# Editing a minibinder against a 3D domain protein

The binder covers a patch of the 3D domain protein from Mitsuokella multacida where a helix meets several strands and loops, a surface of aromatic, charged and polar side chains. All structures and outcomes here are computed, and none has been checked by experiment.

Target sequence: MASPLANASVLHPDYVESVEIKAVQELAQDQTRIVQGNVSAYTGGYVMANGERPHVGAVANDVLPFGTVVKINGREYVVKDRFGGNYGIERFDIYMDDESSCWDFGRQYVDVEIVGGI

Starting minibinder, 94 residues: GYGRLVREVRRLARRLVEKQREAEAAAGSAEELRRLSTAVMNELRRRLNARLRANGVSLRLADEVLDRFFPLGEFPAPELARRMEEAAEFLRRQ

Predicted starting complex, target first:
């Protein structure tokens, strides 16, 4: 059984509607999380923590699983790298092709949307 | 090492610490103080990063300064002054 309560559905109609509404709300909230991110940018290196060569579209984070999609300033990135320290979920480093782009990004304290289901 | 940069950081420190003191004096609630203090820290990160870049600091060293002395959060004016001076002294020794 996938859920211990999946078959507790011998219910009054009111209970079933309420449970379904709450489940949809919780799932929607679980699919989209927003954290206050401490975000920088980096370039260089030979290999990311997931084993790939560094490339645009990758982001570093010490907590989120590899493959997690995050949205920062309206752009999507995939977690593929680590700082390798004790940083929390809020600390992100966006891979960019050159130092000038990294400096133009600077250090931003912005919302980071963690896309659900990844 | 970075004598000009250190003077610029100390000048920035006086300005930002004053802004933080003003925020502490003006805020009517904890929520308002938090918002004003966040604005001071946003300005600090922007202006400090610009000073580091203009003085040829590497990306790695700039990130180290910001992570070590200005982690996530806001600071009362005395603590902000201490952190800015520690950052300036760290840079002087590089």
């Amino acid at each position: 059984m996938a859920s211990p309560l999946a078959n507790a559905s011998v219910l009054h109609p009111d209970y079933v509607e309420s449970v379904e509404i709450k489940a949809v709300q919780e799932l929607a909230q679980d699919q989209t999380r927003i954290v206050q991110g401490n975000v920088s940018a980096y370039t260089g290196g030979y290999v990311m923590a997931n084993g790939e060569r560094p490339h645009v579209g990758a982001v570093a984070n010490d907590v989120l699983p590899f493959g997690t999609v995050v949205k920062i300033n309206g752009r999507e990135y995939v977690v593929k790298d680590r700082f390798g320290g004790n940083y929390g979920i809020e600390r992100f480093d966006i891979y960019m092709d050159d130092e000038s782009s990294c400096w133009d990004f600077g250090r931003q304290y912005v919302d980071v949307e963690i896309v659900g289901g990844i | 090492g970075y004598g000009r940069l250190v003077r610029e950081v100390r000048r920035l420190a006086r300005r930002l610490v004053e802004k933080q003191r003003e925020a502490e004096a003006a805020a009517g609630s904890a929520e308002e103080l938090r918002r004003l203090s966040t604005a001071v820290m946003n300005e600090l990160r922007r202006r400090l990063n610009a000073r580091l870049r203009a003085n040829g600091v590497s990306l790695r060293l700039a990130d180290e300064v910001l992570d070590r002395f200005f982690p996530l959060g806001e600071f009362p004016a005395p603590e902000l002054a201490r952190r800015m001076e520690e950052a300036a002294e760290f840079l002087r020794r590089q």

Each design edits the template, the best binder so far, and is compared with it.

## Design 1

How do Ala62→Leu, Asp63→Pro and Leu66→Arg in helix 3 fare with the loop edit Leu72→Glu?

Result: The calculation strongly disfavors them and finds no reliable binding arrangement. The original residues meet target Trp103, Arg107, Glu90 and Tyr109. Proline may distort the helix, while Arg66 and Glu72 could face like charges, but no single cause is isolated.

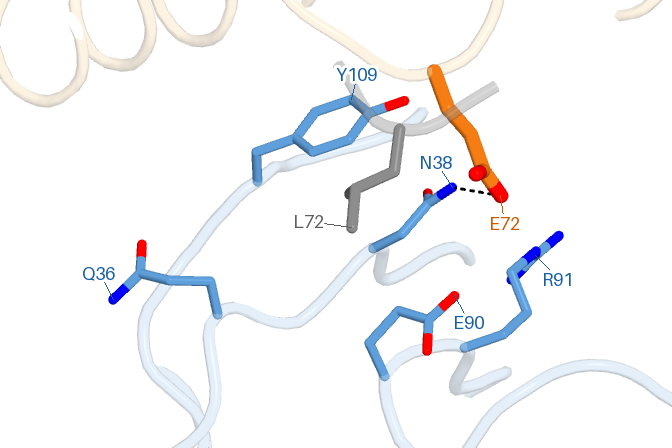
Leu72→Glu near target Glu90 and Tyr109, with the old side chain gray, the new one orange and target residues blue. Each close-up shows one of several predicted models, with close polar atoms joined by dashes; only those that persist from model to model count as bonds in the text.

## Design 2

What follows from Arg35→Ala and Leu52→Met in helix 2?

Result: The pair is favored and enters the template. Position 35 has no lasting target contact in either form, and Met52 gives up leucine's packing against target Trp103, so the contacts do not explain the gain.

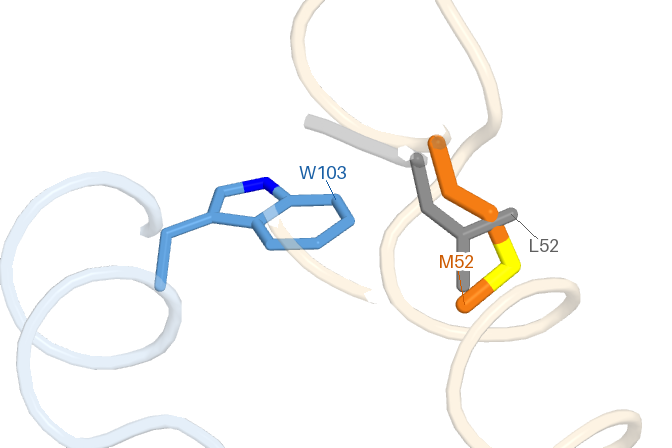
Leu52→Met beside target Trp103.

## Design 3

What does Asp67→Ser do in helix 3?

Result: It is strongly disfavored, leaving the binder's placement uncertain. Asp67 forms salt bridges with target Arg91 and Arg107, and both hydrogen-bonds to and rests against Tyr87. Short, neutral serine probably cannot hold this positively charged cluster.

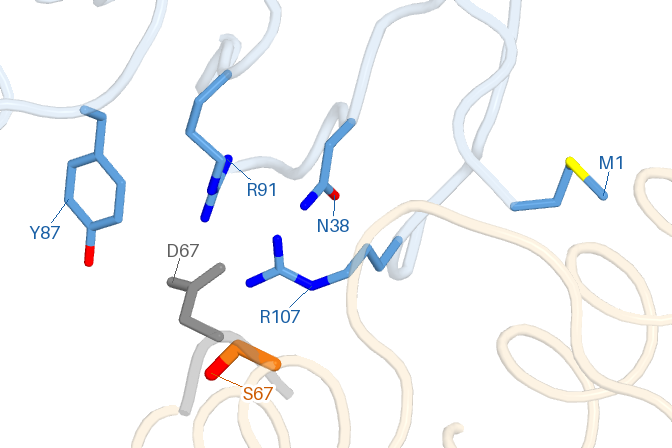
Asp67→Ser near target Tyr87, Arg91 and Arg107.

## Design 4

How does Glu64→Phe, also in helix 3, compare?

Result: The calculation disfavors it heavily. Neither side chain consistently touches the target. Binder Arg45 comes to lie against target Arg107, and binder Asp63 moves away from target Asp93, but these shifts do not clearly explain so large a loss.

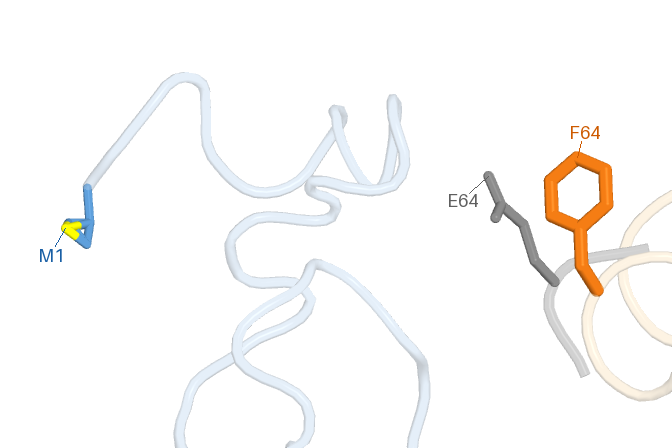
Glu64→Phe with target Met1.

## Design 5

What is the effect of Arg45→Met in helix 2?

Result: Strongly favored, this edit joins the template. Methionine loses arginine's hydrogen bond to target Tyr109 but packs against both Tyr109 and Arg107. Binder Met41 and Asn42 also settle onto Tyr109, with Asn42 hydrogen-bonding to its backbone. Removing a long, positive side chain near Arg107 plausibly lets the helix sit better.

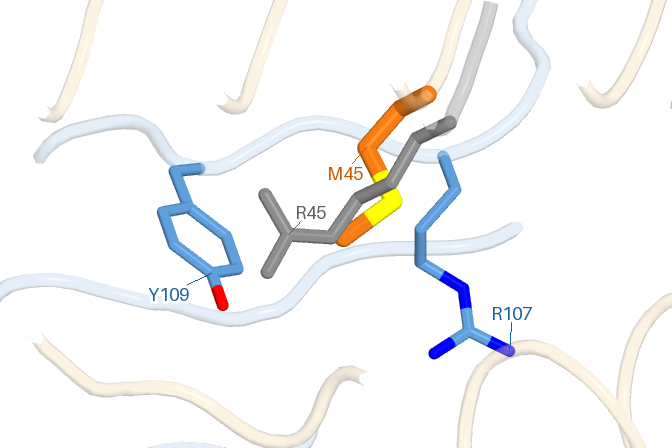
Arg45→Met beside target Arg107 and Tyr109.

## Design 6

What happens with Arg53→His in helix 2 and Ala62→Val in helix 3?

Result: The calculation is indifferent, so the template stays. Both positions still lean on target Trp103. The salt bridge from position 53 to target Asp104 disappears, suggesting that it contributes little.

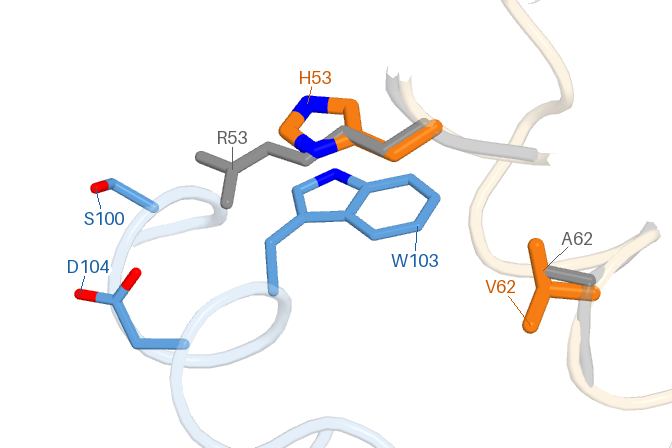
Arg53→His and Ala62→Val near target Trp103 and Asp104.

## Design 7

How do Met45→Asn and Asp63→Asn compare with the template?

Result: They are neither favored nor disfavored. Asn45 leaves target Tyr109 but keeps touching Arg107 and hydrogen-bonds to its backbone. Asn63 trades a salt bridge with Arg107 for a hydrogen bond, and binder Arg53 gains one to target Ser100. The new polar contacts may offset what is lost.

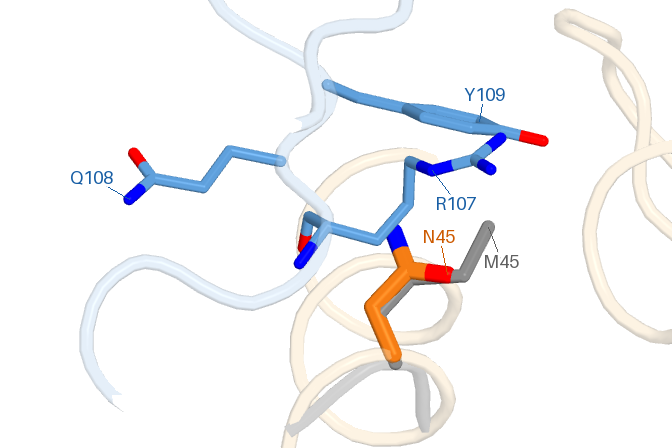
Met45→Asn near target Arg107 and Tyr109.

## Design 8

What comes of Arg11→Glu in helix 1?

Result: The calculation shows no real preference. The charge reversal lies away from the target, which probably explains why, although binder Met45 picks up a contact with target Gln108.

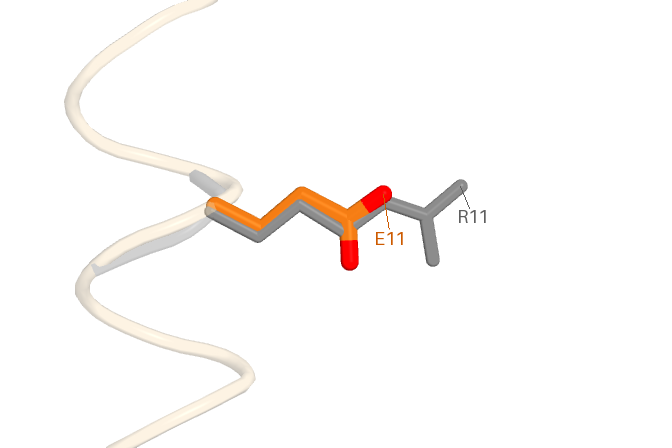
Arg11→Glu, with no target residue near enough to draw.

## Design 9

How do Arg15→Glu, Met45→Ala, Leu66→Phe and Leu72→Val fare together?

Result: The set is favored and becomes part of the template. Position 15 stays off the interface. Ala45 retains contact with target Arg107 and Tyr109, and Phe66 lies against Arg107, where an aromatic ring can suit the flat, charged group. Val72 only grazes target Asn38 and Tyr109, whereas leucine packs against Gln36, Glu90 and Tyr109.

Binder Asn49 gains a hydrogen bond to the backbone of target Trp103, and the backbone of binder Pro71 switches its hydrogen bond from Tyr109 to Asn38. The fit may improve overall, but no edit can be credited alone.

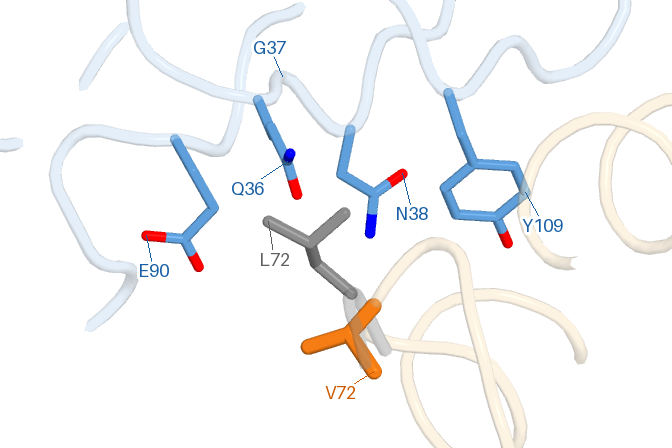
Leu72→Val near target Gln36, Asn38, Glu90 and Tyr109.

## Design 10

What do Ala30→Glu in helix 2 and Val72→Leu in the loop do?

Result: The pair is neutral in the calculation. Position 30 has no regular partner, and restored Leu72 merely brushes target Tyr109. Valine itself therefore seems unlikely to account for the gain in design 9.

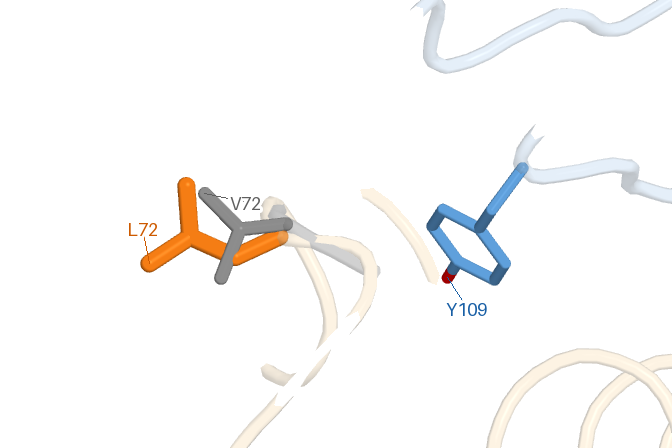
Val72→Leu beside target Tyr109.

## Design 11

What is the outcome of Arg34→Lys and Met52→Arg in helix 2?

Result: They are disfavored. Lys34 just reaches target Gln36, Arg52 packs more fully against Trp103 than methionine does, and binder Thr38 meets Tyr109. Binder Asn49, however, loses its hydrogen bond to the Trp103 backbone, so the added packing may come at the expense of fit.

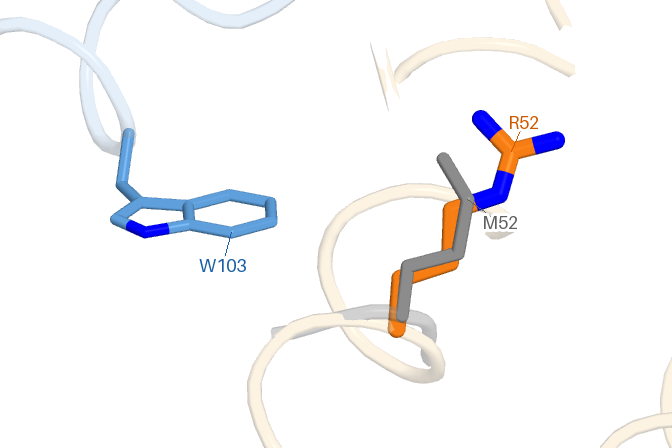
Met52→Arg beside target Trp103.

## Design 12

How does the calculation treat Ala45→Ile with Asp63→Glu?

Result: It disfavors the pair. Ile45 keeps alanine's partners, target Arg107 and Tyr109. The longer Glu63 loses aspartate's salt bridge and backbone hydrogen bond with Arg107, and binder Asp67 stops packing against target Tyr87. Although the binder's loop gains backbone hydrogen bonds to Tyr109, either larger side chain may unsettle helix 3.

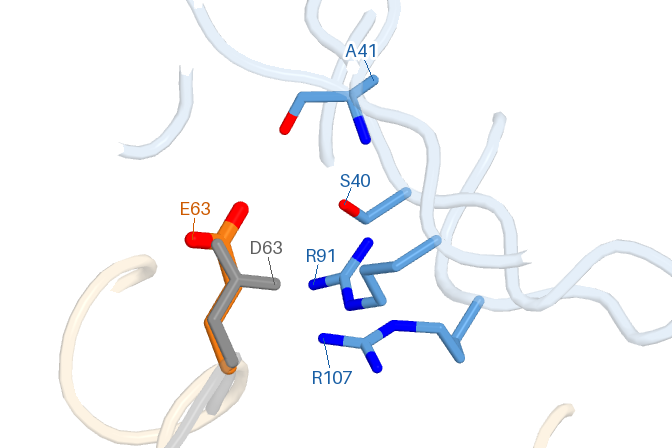
Asp63→Glu near target Ala41 and Arg107.

## Design 13

What follows from Asn42→Ser, Arg53→His, Phe66→Asp and Pro71→Leu?

Result: The combination is strongly disfavored, with no dependable model of the complex. The replaced residues contact target Tyr109, the helix around Trp103, Arg107 and Asn38, respectively. His53 is tolerated in design 6, so suspicion falls on the others, which shorten a hydrogen-bonding side chain, remove a ring and may loosen the loop.

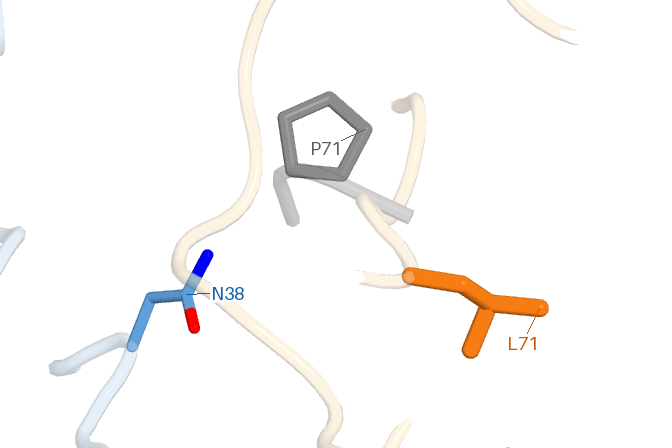
Pro71→Leu near target Asn38, with the variant laid onto the earlier design's pose.

## Design 14

How do Ala45→Val, Asn49→Met, Ser58→Ala and Val72→Phe perform?

Result: The calculation disfavors them. Val45 keeps the same partners, and loop positions 58 and 72 remain marginal to the interface. Met49 touches target Trp103 and Gly106 but cannot make asparagine's hydrogen bond to the Trp103 backbone. That loss may contribute, as may branching at position 45.

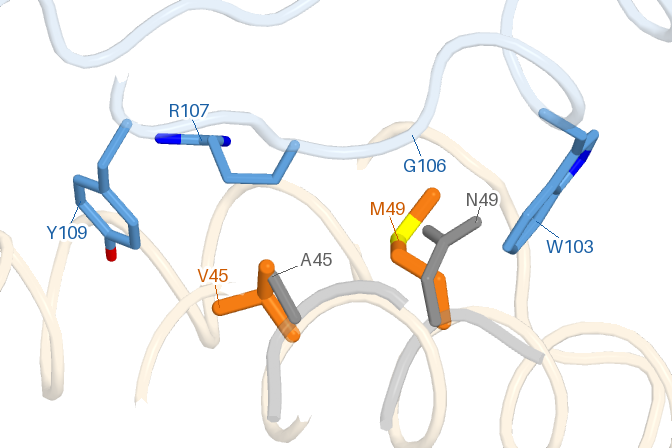
Asn49→Met and Ala45→Val near target Trp103, Gly106, Arg107 and Tyr109.

## Design 15

What about Asn49→His, Met52→Ile, Leu59→Val and Ala62→Val?

Result: This set is disfavored. His49 reaches target Gly106 but loses the hydrogen bond to Trp103, and Ile52 drifts out of contact. Val62 still meets Trp103, while the shorter Val59 keeps Trp103 but lets go of Glu99 and Cys102. A poorer grip on the target's helix is a plausible cause.

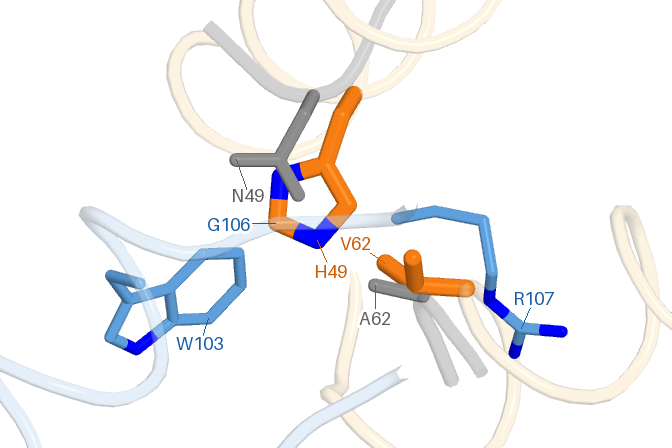
Asn49→His and Ala62→Val near target Trp103, Gly106 and Arg107.

## Design 16

What does Asn49→Tyr do on its own?

Result: It is neither favored nor disfavored. Tyrosine also forfeits the bond to the target's Trp103 backbone, but it spreads over Trp103, Gly106 and Arg107 and hydrogen-bonds to Arg107. This replacement bond, which Met49 and His49 lack, may compensate.

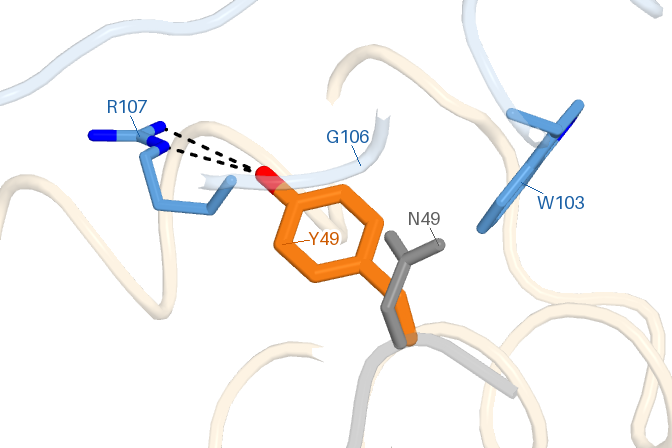
Asn49→Tyr against target Trp103, Gly106 and Arg107.

## Design 17

How do Val6→Ile in helix 1 and Gly73→Glu in the loop fare?

Result: The calculation rates them level with the template. Position 6 stays clear of the target. Glu73 rests on target Gln36 and Tyr109, where glycine only skims Tyr109, yet this extra contact brings no evident benefit.

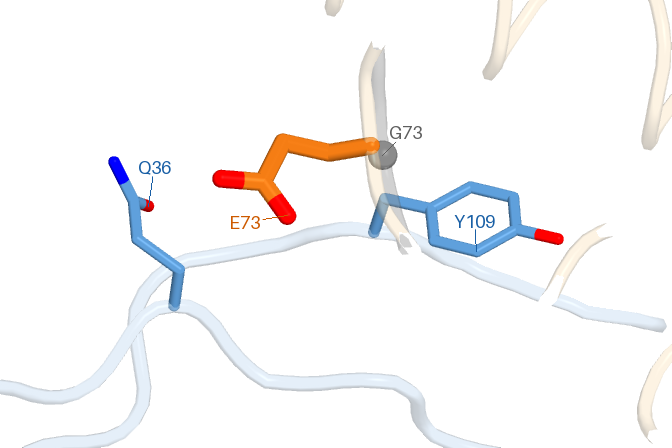
Gly73→Glu beside target Gln36 and Tyr109.

## Design 18

What is the effect of Ala45→Gly and Arg53→Ala?

Result: The outcome is neutral, and the template is retained. Gly45 keeps only a faint contact with target Arg107. Ala53 still touches Trp103 but drops the hydrogen bond to Ser100 and the salt bridge to Asp104. Neither position seems to need a long side chain.

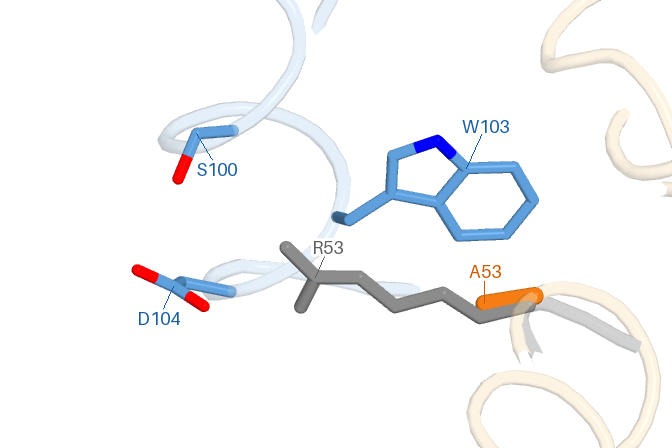
Arg53→Ala near target Ser100, Trp103 and Asp104.

## What the target wants

The best binder is design 9, strongly favored over the start and with a confidently predicted interface. Its net edits are Arg15→Glu, Arg35→Ala, Arg45→Ala, Leu52→Met, Leu66→Phe and Leu72→Val.

Final sequence: GYGRLVREVRRLARELVEKQREAEAAAGSAEELRALSTAVMNELARRLNARMRANGVSLRLADEVFDRFFPVGEFPAPELARRMEEAAEFLRRQ

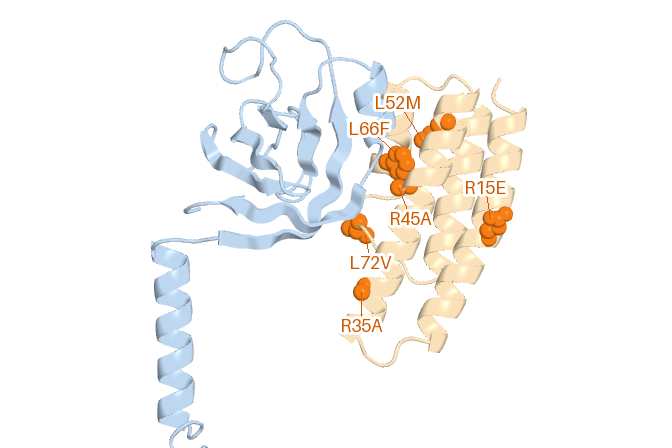
The final complex, with the target pale blue, the binder pale orange and side chains that differ from the start as orange spheres.

The predictions favor a binder that engages target Trp103, Arg107 and Tyr109 together. The clearest preferences are aspartate at binder position 67, facing target Tyr87, Arg91 and Arg107, and an uncharged residue in place of arginine at 45. Methionine and alanine both serve there, while valine and isoleucine appear only in disfavored combinations.

Around target Trp103, the favored arrangement has leucine at binder position 59, a small residue at 62 and a hydrogen-bonding asparagine or tyrosine at 49. Position 53 tolerates losing its charge. Beside Arg107, it has a short aspartate or asparagine at binder position 63 and leucine or phenylalanine at 66. Binder Met41, Asn42 and the backbone of Phe70 hold target Tyr109, while the backbone of Pro71 meets Asn38.

The predictions argue against serine at binder position 67 and phenylalanine at 64. Less certainly, since these edits come in groups, they discourage proline or glutamate at 63, a charge at 66 and arginine at 52. Extra contact at the rim does not by itself improve predicted binding.